# Editing a minibinder against DSBA oxidoreductase

The target is DSBA oxidoreductase from Thermanaerovibrio acidaminovorans.

Target sequence: MEVFFDFACPYCYLVWSFLGRLGMLEGDLKWSPWMIRPDVPQGGLRRRWPLLDELRRLGSDAEVPFAELEIIPNTRRALLAYLWADQRGLSREALKATFLGFFAQGRDIGDPRELCALYAEGGLPDPSQAFEDVALMERLGQLDVRAEAIGVEVVPSFVEGDRVVLSWRTSFVMKDLAEFMRGRGI

Starting binder: RRRLEKFNTVEARVIFFLYFILKLFFPESEEFQEVEEKFEAFEEAEDDSEELFREFKRAIFRFRRNFRR

In silico complex, binder last:
């Protein structure tokens, strides 16, 4: 099973936290990068995060911290660092450092110095060589091509083989939850 | 359909998504059956739907809190 995600996605953060509390972040669940805002400039966009009040209330109920988020980060460096860490068997630690760094601490994970500081604080090796690594850039691009081929249109999306089995859009766009349940015998 | 429109908030969408995640990973768990019963009660209700939604939400987070591997 695979989940497509971006570090700027609050729903990916909620899912990550939820699955972490369930002990599901080890084993066969693979986290695959998918940048939701490739249009964001490298320095980010200084914006208050939309729907933040609702997200923080839900986070309080779920015991998931949300900072006052005043930036929409460019996540390219964060995703390259993640792929670099994943090659070293450190994907779980990189997910934690980066998700909490942005959502719980409000840090700019698009800034290379802040991202490196987050890795250091998490006990991780310095990821800075990932930022210009051509092979990792190619791997990130291959994930975009694969996502398009299998029909990933939104994050988070859960994928089994070449099929999206659950996505934020699927759970939201279903006209009738009862119709979904009837159609699958569940 | 009118129920889904009434519960079209960010909170409700997240709660439904978390339910389907649990269904995907724990379909045969006895603890999940309790969550599923709350979902079905909410889904079938014509009145008290807001109270039943809160019970459903609470069951999801109770499952997470009490989960044993």
């Amino acid at each position: 099973m695979e989940v497509f995600f971006d570090f700027a996605c609050p729903y990916c953060y909620l899912v990550w936290s939820f699955l972490g509390r369930l002990g599901m972040l080890e084993g066969d669940l693979k986290w695959s990068p998918w940048m939701i805002r490739p249009d964001v400039p490298q320095g980010g966009l200084r914006r208050r995060w939309p729907l933040l009040d609702e997200l923080r209330r839900l986070g309080s109920d779920a015991e998931v911290p949300f900072a006052e988020l005043e930036i929409i980060p460019n996540t390219r460096r964060a995703l390259l660092a993640y792929l670099w860490a994943d090659q070293r068997g450190l994907s779980r630690e990189a997910l934690k450092a980066t998700f909490l760094g942005f959502f719980a601490q409000g840090r700019d994970i698009g800034d290379p110095r802040e991202l490196c500081a987050l890795y250091a604080e998490g006990g991780l090796p310095d990821p800075s060589q990932a930022f210009e690594d051509v092979a990792l850039m190619e791997r990130l691009g291959q994930l975009d091509v694969r996502a398009e081929a299998i029909g990933v249109e939104v994050v988070p999306s859960f994928v089994e083989g070449d099929r999206v089995v659950l996505s934020w859009r699927t759970s939201f766009v279903m006209k009738d939850l009862a119709e979904f349940m009837r159609g699958r015998g569940i | 359909r009118r129920r889904l429109e009434k519960f079209n908030t960010v909170e409700a969408r997240v709660i439904f998504f978390l339910y389907f995640i649990l269904k995907l990973f724990f379909p045969e768990s006895e603890e999940f059956q309790e969550v599923e019963e709350k979902f079905e009660a909410f889904e079938e209700a014509e009145d008290d739907s807001e109270e039943l939604f809160r019970e459903f939400k609470r069951a999801i987070f109770r499952f997470r809190r009490n989960f044993r591997r």

All structures and outcomes described here are computed predictions, and none has been verified by measurement.

## p.Glu11Lys + p.Leu18Phe + p.Phe25Gln

In the binder's first helix, Glu11 sits near the like-charged target Asp61, Leu18 touches target Phe18, and Phe25 nestles against target Met1, Met24 and Phe158. Assume all three edits are introduced. Is binding predicted to drop?

Result: Yes, sharply, so the starting binder remains the parent sequence. The mutant cannot be placed reliably on the target. Putting polar glutamine in a greasy patch may be costly, but no edit is tested alone.

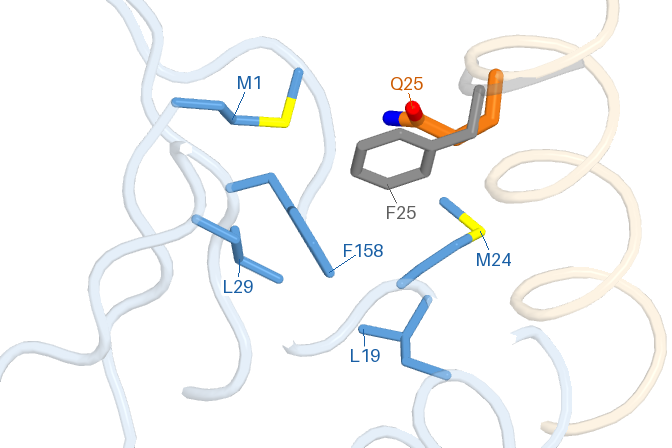
Binder p.Phe25Gln, with the old side chain gray, the new one orange, and target residues including Met1, Met24 and Phe158 blue. Only one of the repeated predictions is pictured each time, with dashes for its possible hydrogen bonds; some don't hold up in repeat predictions, and the text doesn't count them.

## p.Arg13Pro

Binder Arg13, early in the first helix, rests on target Trp168. Does proline weaken or strengthen binding?

Result: It strengthens predicted binding, and this mutant becomes the parent sequence. Pro13 touches target Trp168 and Phe172, while binder Arg64 gains a salt bridge to target Glu63. A compact, uncharged ring probably suits this aromatic surface, and helices often tolerate proline near their start.

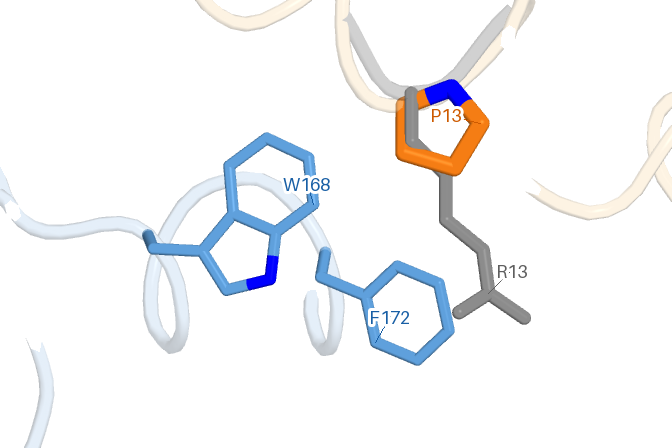
Binder p.Arg13Pro beside target Trp168 and Phe172.

## p.Arg2Lys + p.Leu22Pro

Arg2, in the binder's opening loop, has no lasting target contact; binder Leu22, in the first helix, touches target Phe18. Is this mutant better, worse or the same as the parent sequence?

Result: Far worse in predicted binding, and it is discarded. Lys2 stays free and Pro22 still meets target Phe18, but the binder shifts and its Phe17 loses target Ser171. Proline this far into a helix probably disrupts backbone hydrogen bonding.

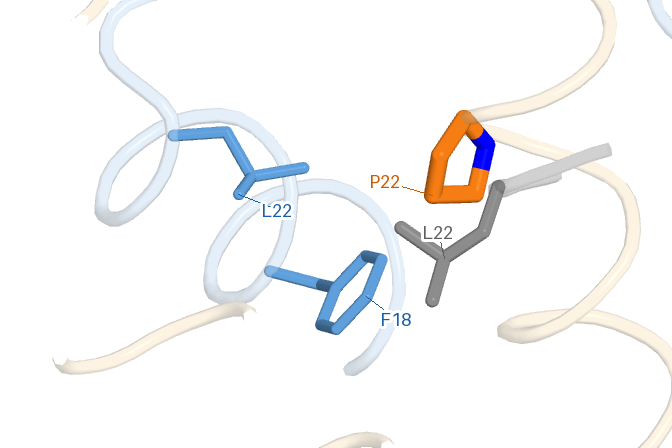
Binder p.Leu22Pro beside target Phe18 and Leu22.

## p.Glu43Met

Glu43, in the binder's second helix, only grazes target Leu177. Suppose it becomes methionine. What happens to binding?

Result: Predicted binding stays about level, and the parent sequence stands. Met43 reaches target Met174 and Ala178. The binder repositions, gaining contacts with target Ser171 and Lys175 while its Leu24 loses target Leu166, so gains and losses may cancel.

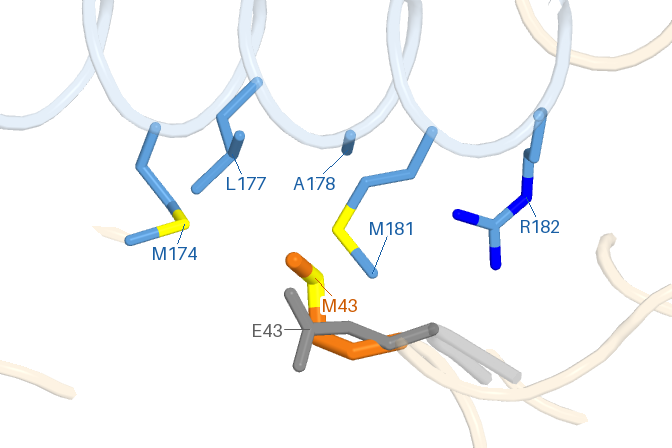
Binder p.Glu43Met with target Met174, Leu177 and Ala178.

## p.Val14Asn + p.Phe16Trp

In the binder's first helix, Val14 sits among target Tyr11, Leu14, Leu58 and Trp168, and Phe16 leans on target Leu177. With both edits made, is binding expected to fall?

Result: Yes, steeply, and neither is kept. No dependable bound arrangement emerges. Asparagine may be too polar for that hydrophobic pocket, or tryptophan too bulky for its site.

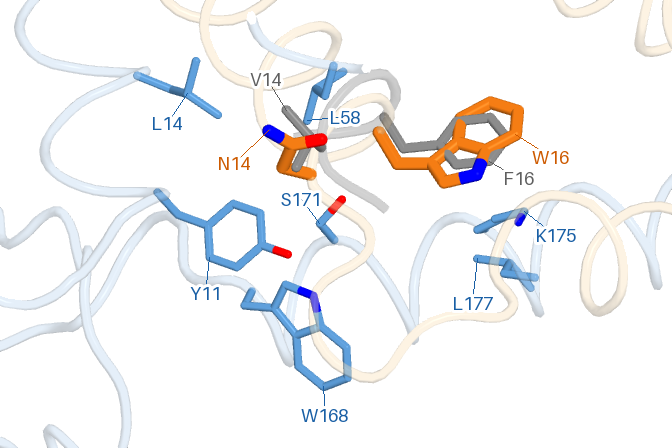
Binder p.Val14Asn + p.Phe16Trp among target Tyr11, Leu14, Leu58, Trp168 and Leu177.

## p.Leu18Phe + p.Arg64Ala

Binder Leu18 touches target Phe18. Arg64, in the binder's third helix, lies against target Phe18, Leu22 and the like-charged Arg21, hydrogen-bonds to the backbone of target Ala62, and pairs with target Glu63. Do these edits weaken or strengthen binding?

Result: They strengthen modelled binding, and both enter the parent sequence. Binder Phe18 spans target Leu14, Val15 and Phe18, while Ala64 retains only target Phe18. Binder Leu4, Ile21 and Leu22 also gain hydrophobic contacts. Fuller packing and less repulsion plausibly outweigh the lost polar bonds, though each edit's share is unknown.

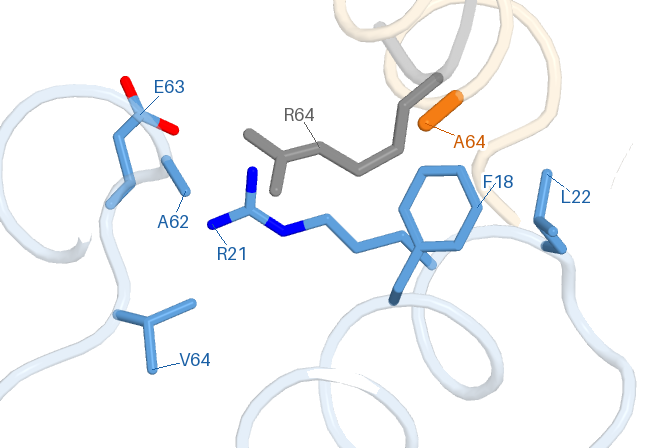
Binder p.Arg64Ala with target Phe18, Arg21, Leu22, Ala62 and Glu63.

## p.Phe67Met

Phe67, late in the binder's third helix, rests against target Leu22. Is methionine better, worse or the same for binding?

Result: About the same, by prediction, so the parent sequence is unchanged. Met67 keeps that contact, and binder Arg68 picks up target Arg21. An aromatic ring seems unnecessary here.

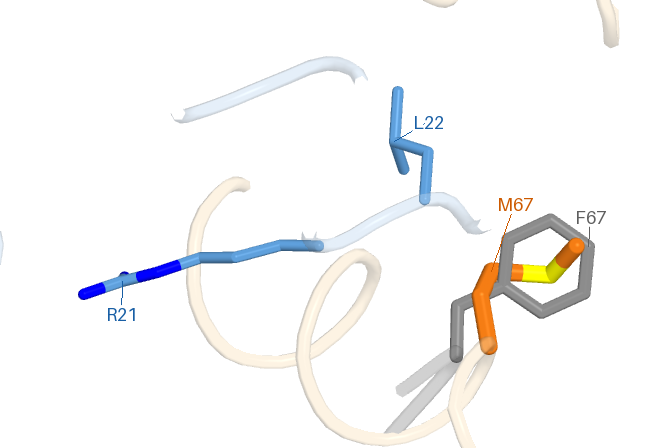
Binder p.Phe67Met beside target Arg21 and Leu22.

## p.Glu11Asp + p.Ala64Met + p.Phe67Tyr

Binder Glu11 lies near target Asp61, while binder Ala64 and Phe67 touch target Phe18 and Leu22, respectively. Suppose all three change. What happens to binding?

Result: Predicted binding decreases greatly, and the mutant is dropped. Asp11 just brushes target Leu58; Met64 and Tyr67 keep the old partners. The binder moves, and despite new contacts elsewhere, its Val10, Val14 and Ile21 lose target Leu55, Leu14 and Phe18, respectively. Added bulk at position 64 may displace the first helix, although the other edits could contribute.

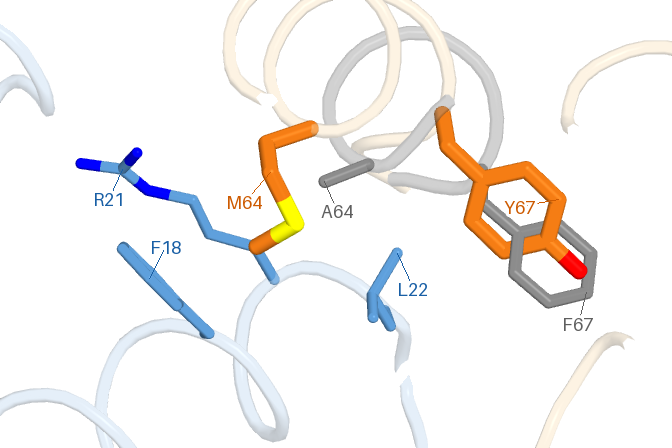
Binder p.Ala64Met + p.Phe67Tyr with target Phe18, Arg21 and Leu22.

## p.Phe61Ile

Phe61, in the binder's third helix, covers target Ala62. Assume isoleucine replaces it. Is binding predicted to drop?

Result: Yes, by a large margin, so Phe61 stays. Ile61 scarcely reaches target Asp61 and Ala62, though binder Ala64 gains target Arg21. The shorter, branched side chain probably cannot fill the ring's space, and may also support the binder's fold less well.

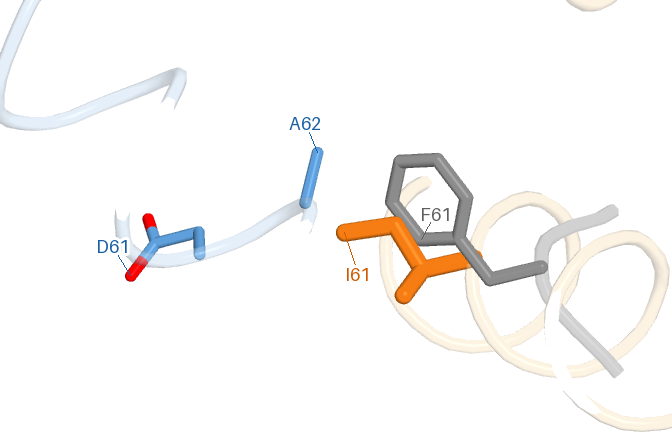
Binder p.Phe61Ile beside target Asp61 and Ala62.

## p.Leu4Glu + p.Glu5Asp + p.Phe18Leu

In the binder's opening loop, Leu4 touches target Leu177 and Glu5 has no regular partner. Binder Phe18 contacts target Leu14, Val15 and Phe18. Do these edits weaken or strengthen binding?

Result: They weaken computed binding and are left behind. Neither Glu4 nor Asp5 holds the target, and Leu18 reaches only target Phe18. Lost hydrophobic packing at position 18, position 4 or both is the likely cause.

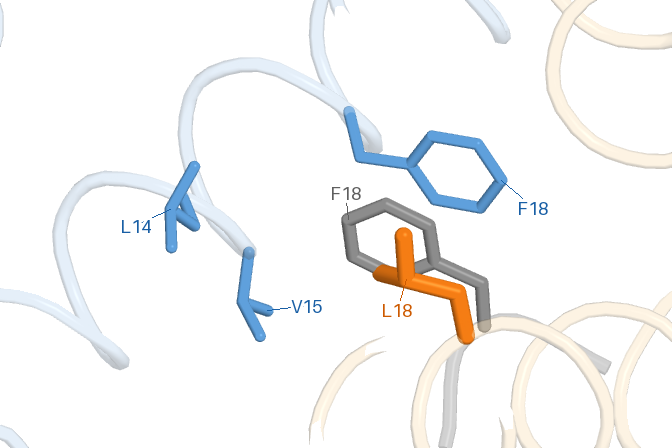
Binder p.Phe18Leu with target Leu14, Val15 and Phe18.

## p.Arg1Met

Arg1, at the binder's tip, skims target Asp176. Does the methionine mutant bind better than the parent sequence, worse or the same?

Result: Much the same in the prediction, and it is not adopted. Binder Met1 settles against target Met174 and Asp176, but contacts from a presumably mobile chain end may be worth little.

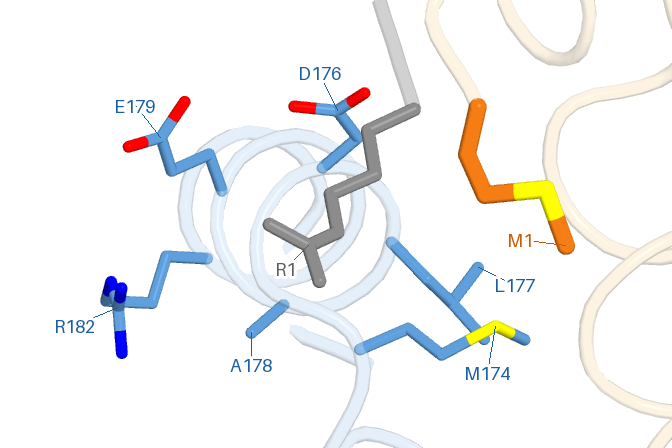
Binder p.Arg1Met near target Met174 and Asp176.

## p.Phe67Glu

Suppose binder Phe67, which lies against target Leu22, gives way to charged glutamate. What happens to binding?

Result: It is predicted to hold roughly steady, and the parent sequence is retained. Glu67 still touches target Leu22; binder Arg68 gains target Arg21, and binder Leu4 loses target Leu177. The site may be exposed enough to keep a charge in water.

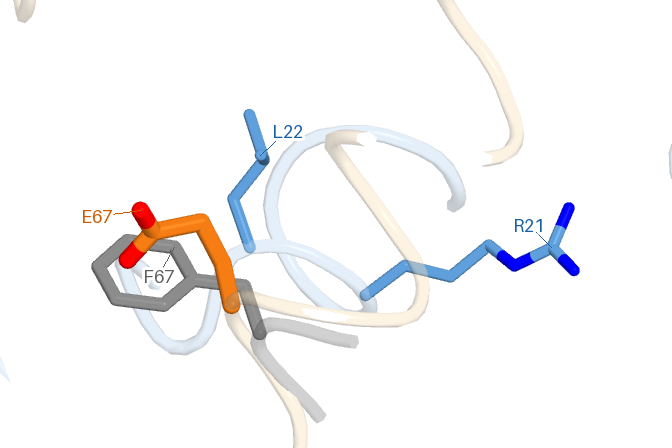
Binder p.Phe67Glu beside target Arg21 and Leu22.

## p.Phe20Trp + p.Phe63Lys

Binder Phe20, in the first helix, meets target Leu166, and binder Phe63, in the third, meets target Leu22. If both are replaced, is binding expected to drop?

Result: Yes, and the mutant is set aside. The binder shifts, with Trp20 still on target Leu166 and Lys63 lacking a stable partner. Losing hydrophobic cover over target Leu22 may matter, as may tryptophan's bulk.

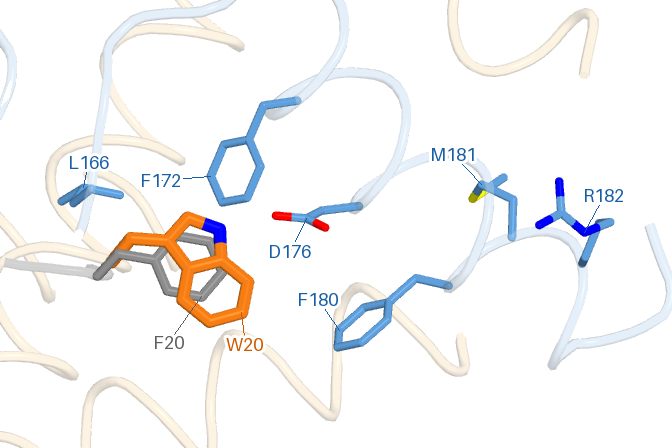
Binder p.Phe20Trp with target Leu166, Phe180 and Met181.

## p.Phe17Val + p.Phe20Trp + p.Glu43Gln

Phe17, midway along the binder's first helix, is surrounded by target Val15, Pro156, Phe158, Leu166, Ser167 and Trp168. Binder Phe20 touches target Leu166, and binder Glu43 now has no persistent contact. Do these edits weaken or strengthen binding?

Result: They weaken predicted binding, and none is carried forward. Val17 keeps only target Trp168, Trp20 adds target Leu177 and Met181, and Gln43 stays free. The binder moves, and its Phe25 loses target Phe158. Valine probably underfills the pocket, though Trp20 could share the blame.

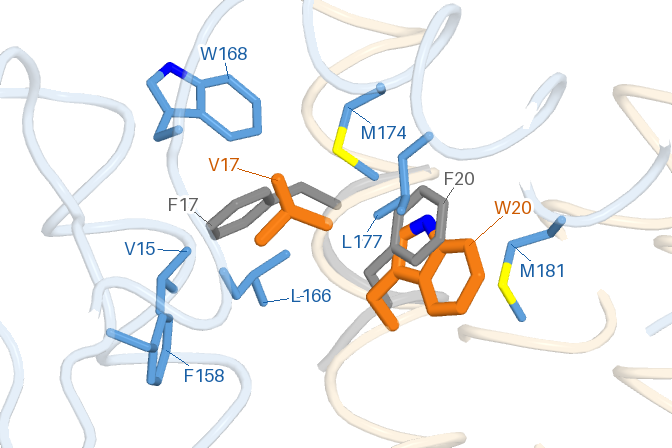
Binder p.Phe17Val + p.Phe20Trp among target Val15, Phe158, Leu166, Trp168 and Leu177.

## p.Leu4Gly + p.Thr9Pro + p.Glu43Met

Binder Leu4 touches target Leu177, binder Thr9, just before the first helix, grazes target Leu51, and binder Glu43 has no steady partner. Suppose all three change. What happens to binding?

Result: Predicted binding increases, and all three edits are kept. Pro9 rests on target Glu54, while Gly4 and Met43 make no lasting contact. The binder resettles: its Asn8 hydrogen-bonds to the backbone of target Glu54, its Glu11 meets target Leu58, and its Phe42 meets target Met181. Proline may stiffen the helix entrance, but the gain belongs to the combination.

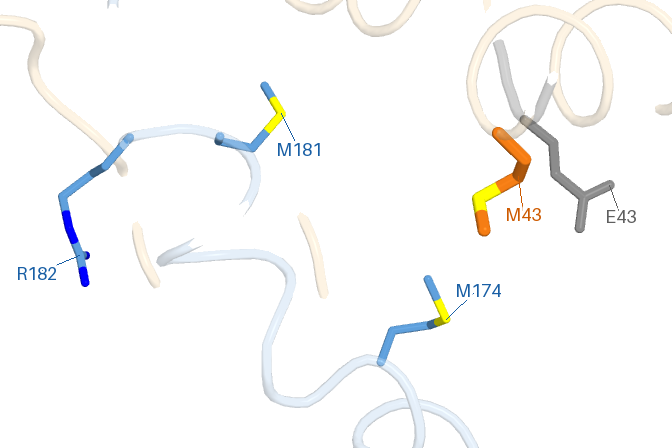
Binder p.Glu43Met with target Met174, Met181 and Arg182.

## What does this target want from a binder?

The best design carries p.Leu4Gly + p.Thr9Pro + p.Arg13Pro + p.Leu18Phe + p.Glu43Met + p.Arg64Ala and is predicted to bind far better than the start.

Final binder: RRRGEKFNPVEAPVIFFFYFILKLFFPESEEFQEVEEKFEAFMEAEDDSEELFREFKRAIFRFARNFRR

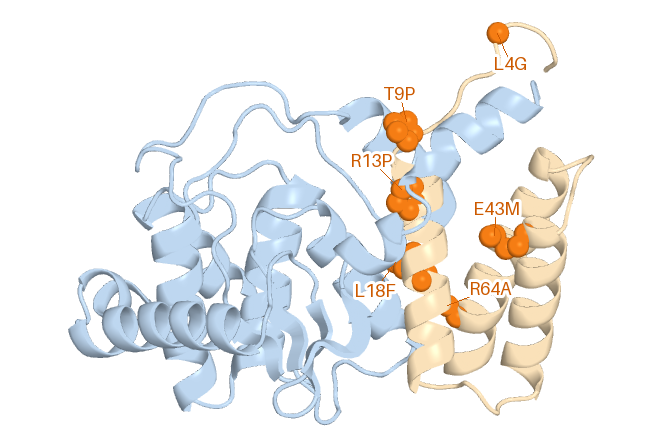
The final complex, with the target pale blue, the binder pale orange and side chains that differ from the start as orange spheres.

The predictions favor a hydrophobic face on the binder's first helix: compact Val14 between target Tyr11 and Trp168, aromatic Phe17 and Phe25 around target Phe158, and binder Phe18 across target Leu14, Val15 and Phe18. These preferences rest on contacts and combined edits. Single edits directly support proline at binder position 13 and phenylalanine at 61.

In combination, the predictions also favor Pro9 ahead of the binder's first helix, with hydrophobic Phe63 and small Ala64 in its third. Binder positions 1, 43 and 67 appear more forgiving, and extra contacts from them need not help.

The changes to avoid, as modelled, are isoleucine at binder position 61 and, less certainly, proline deep in the first helix, polar side chains at 14, 25 or 63, smaller ones at 17 or 18, and extra bulk at 20 or 64.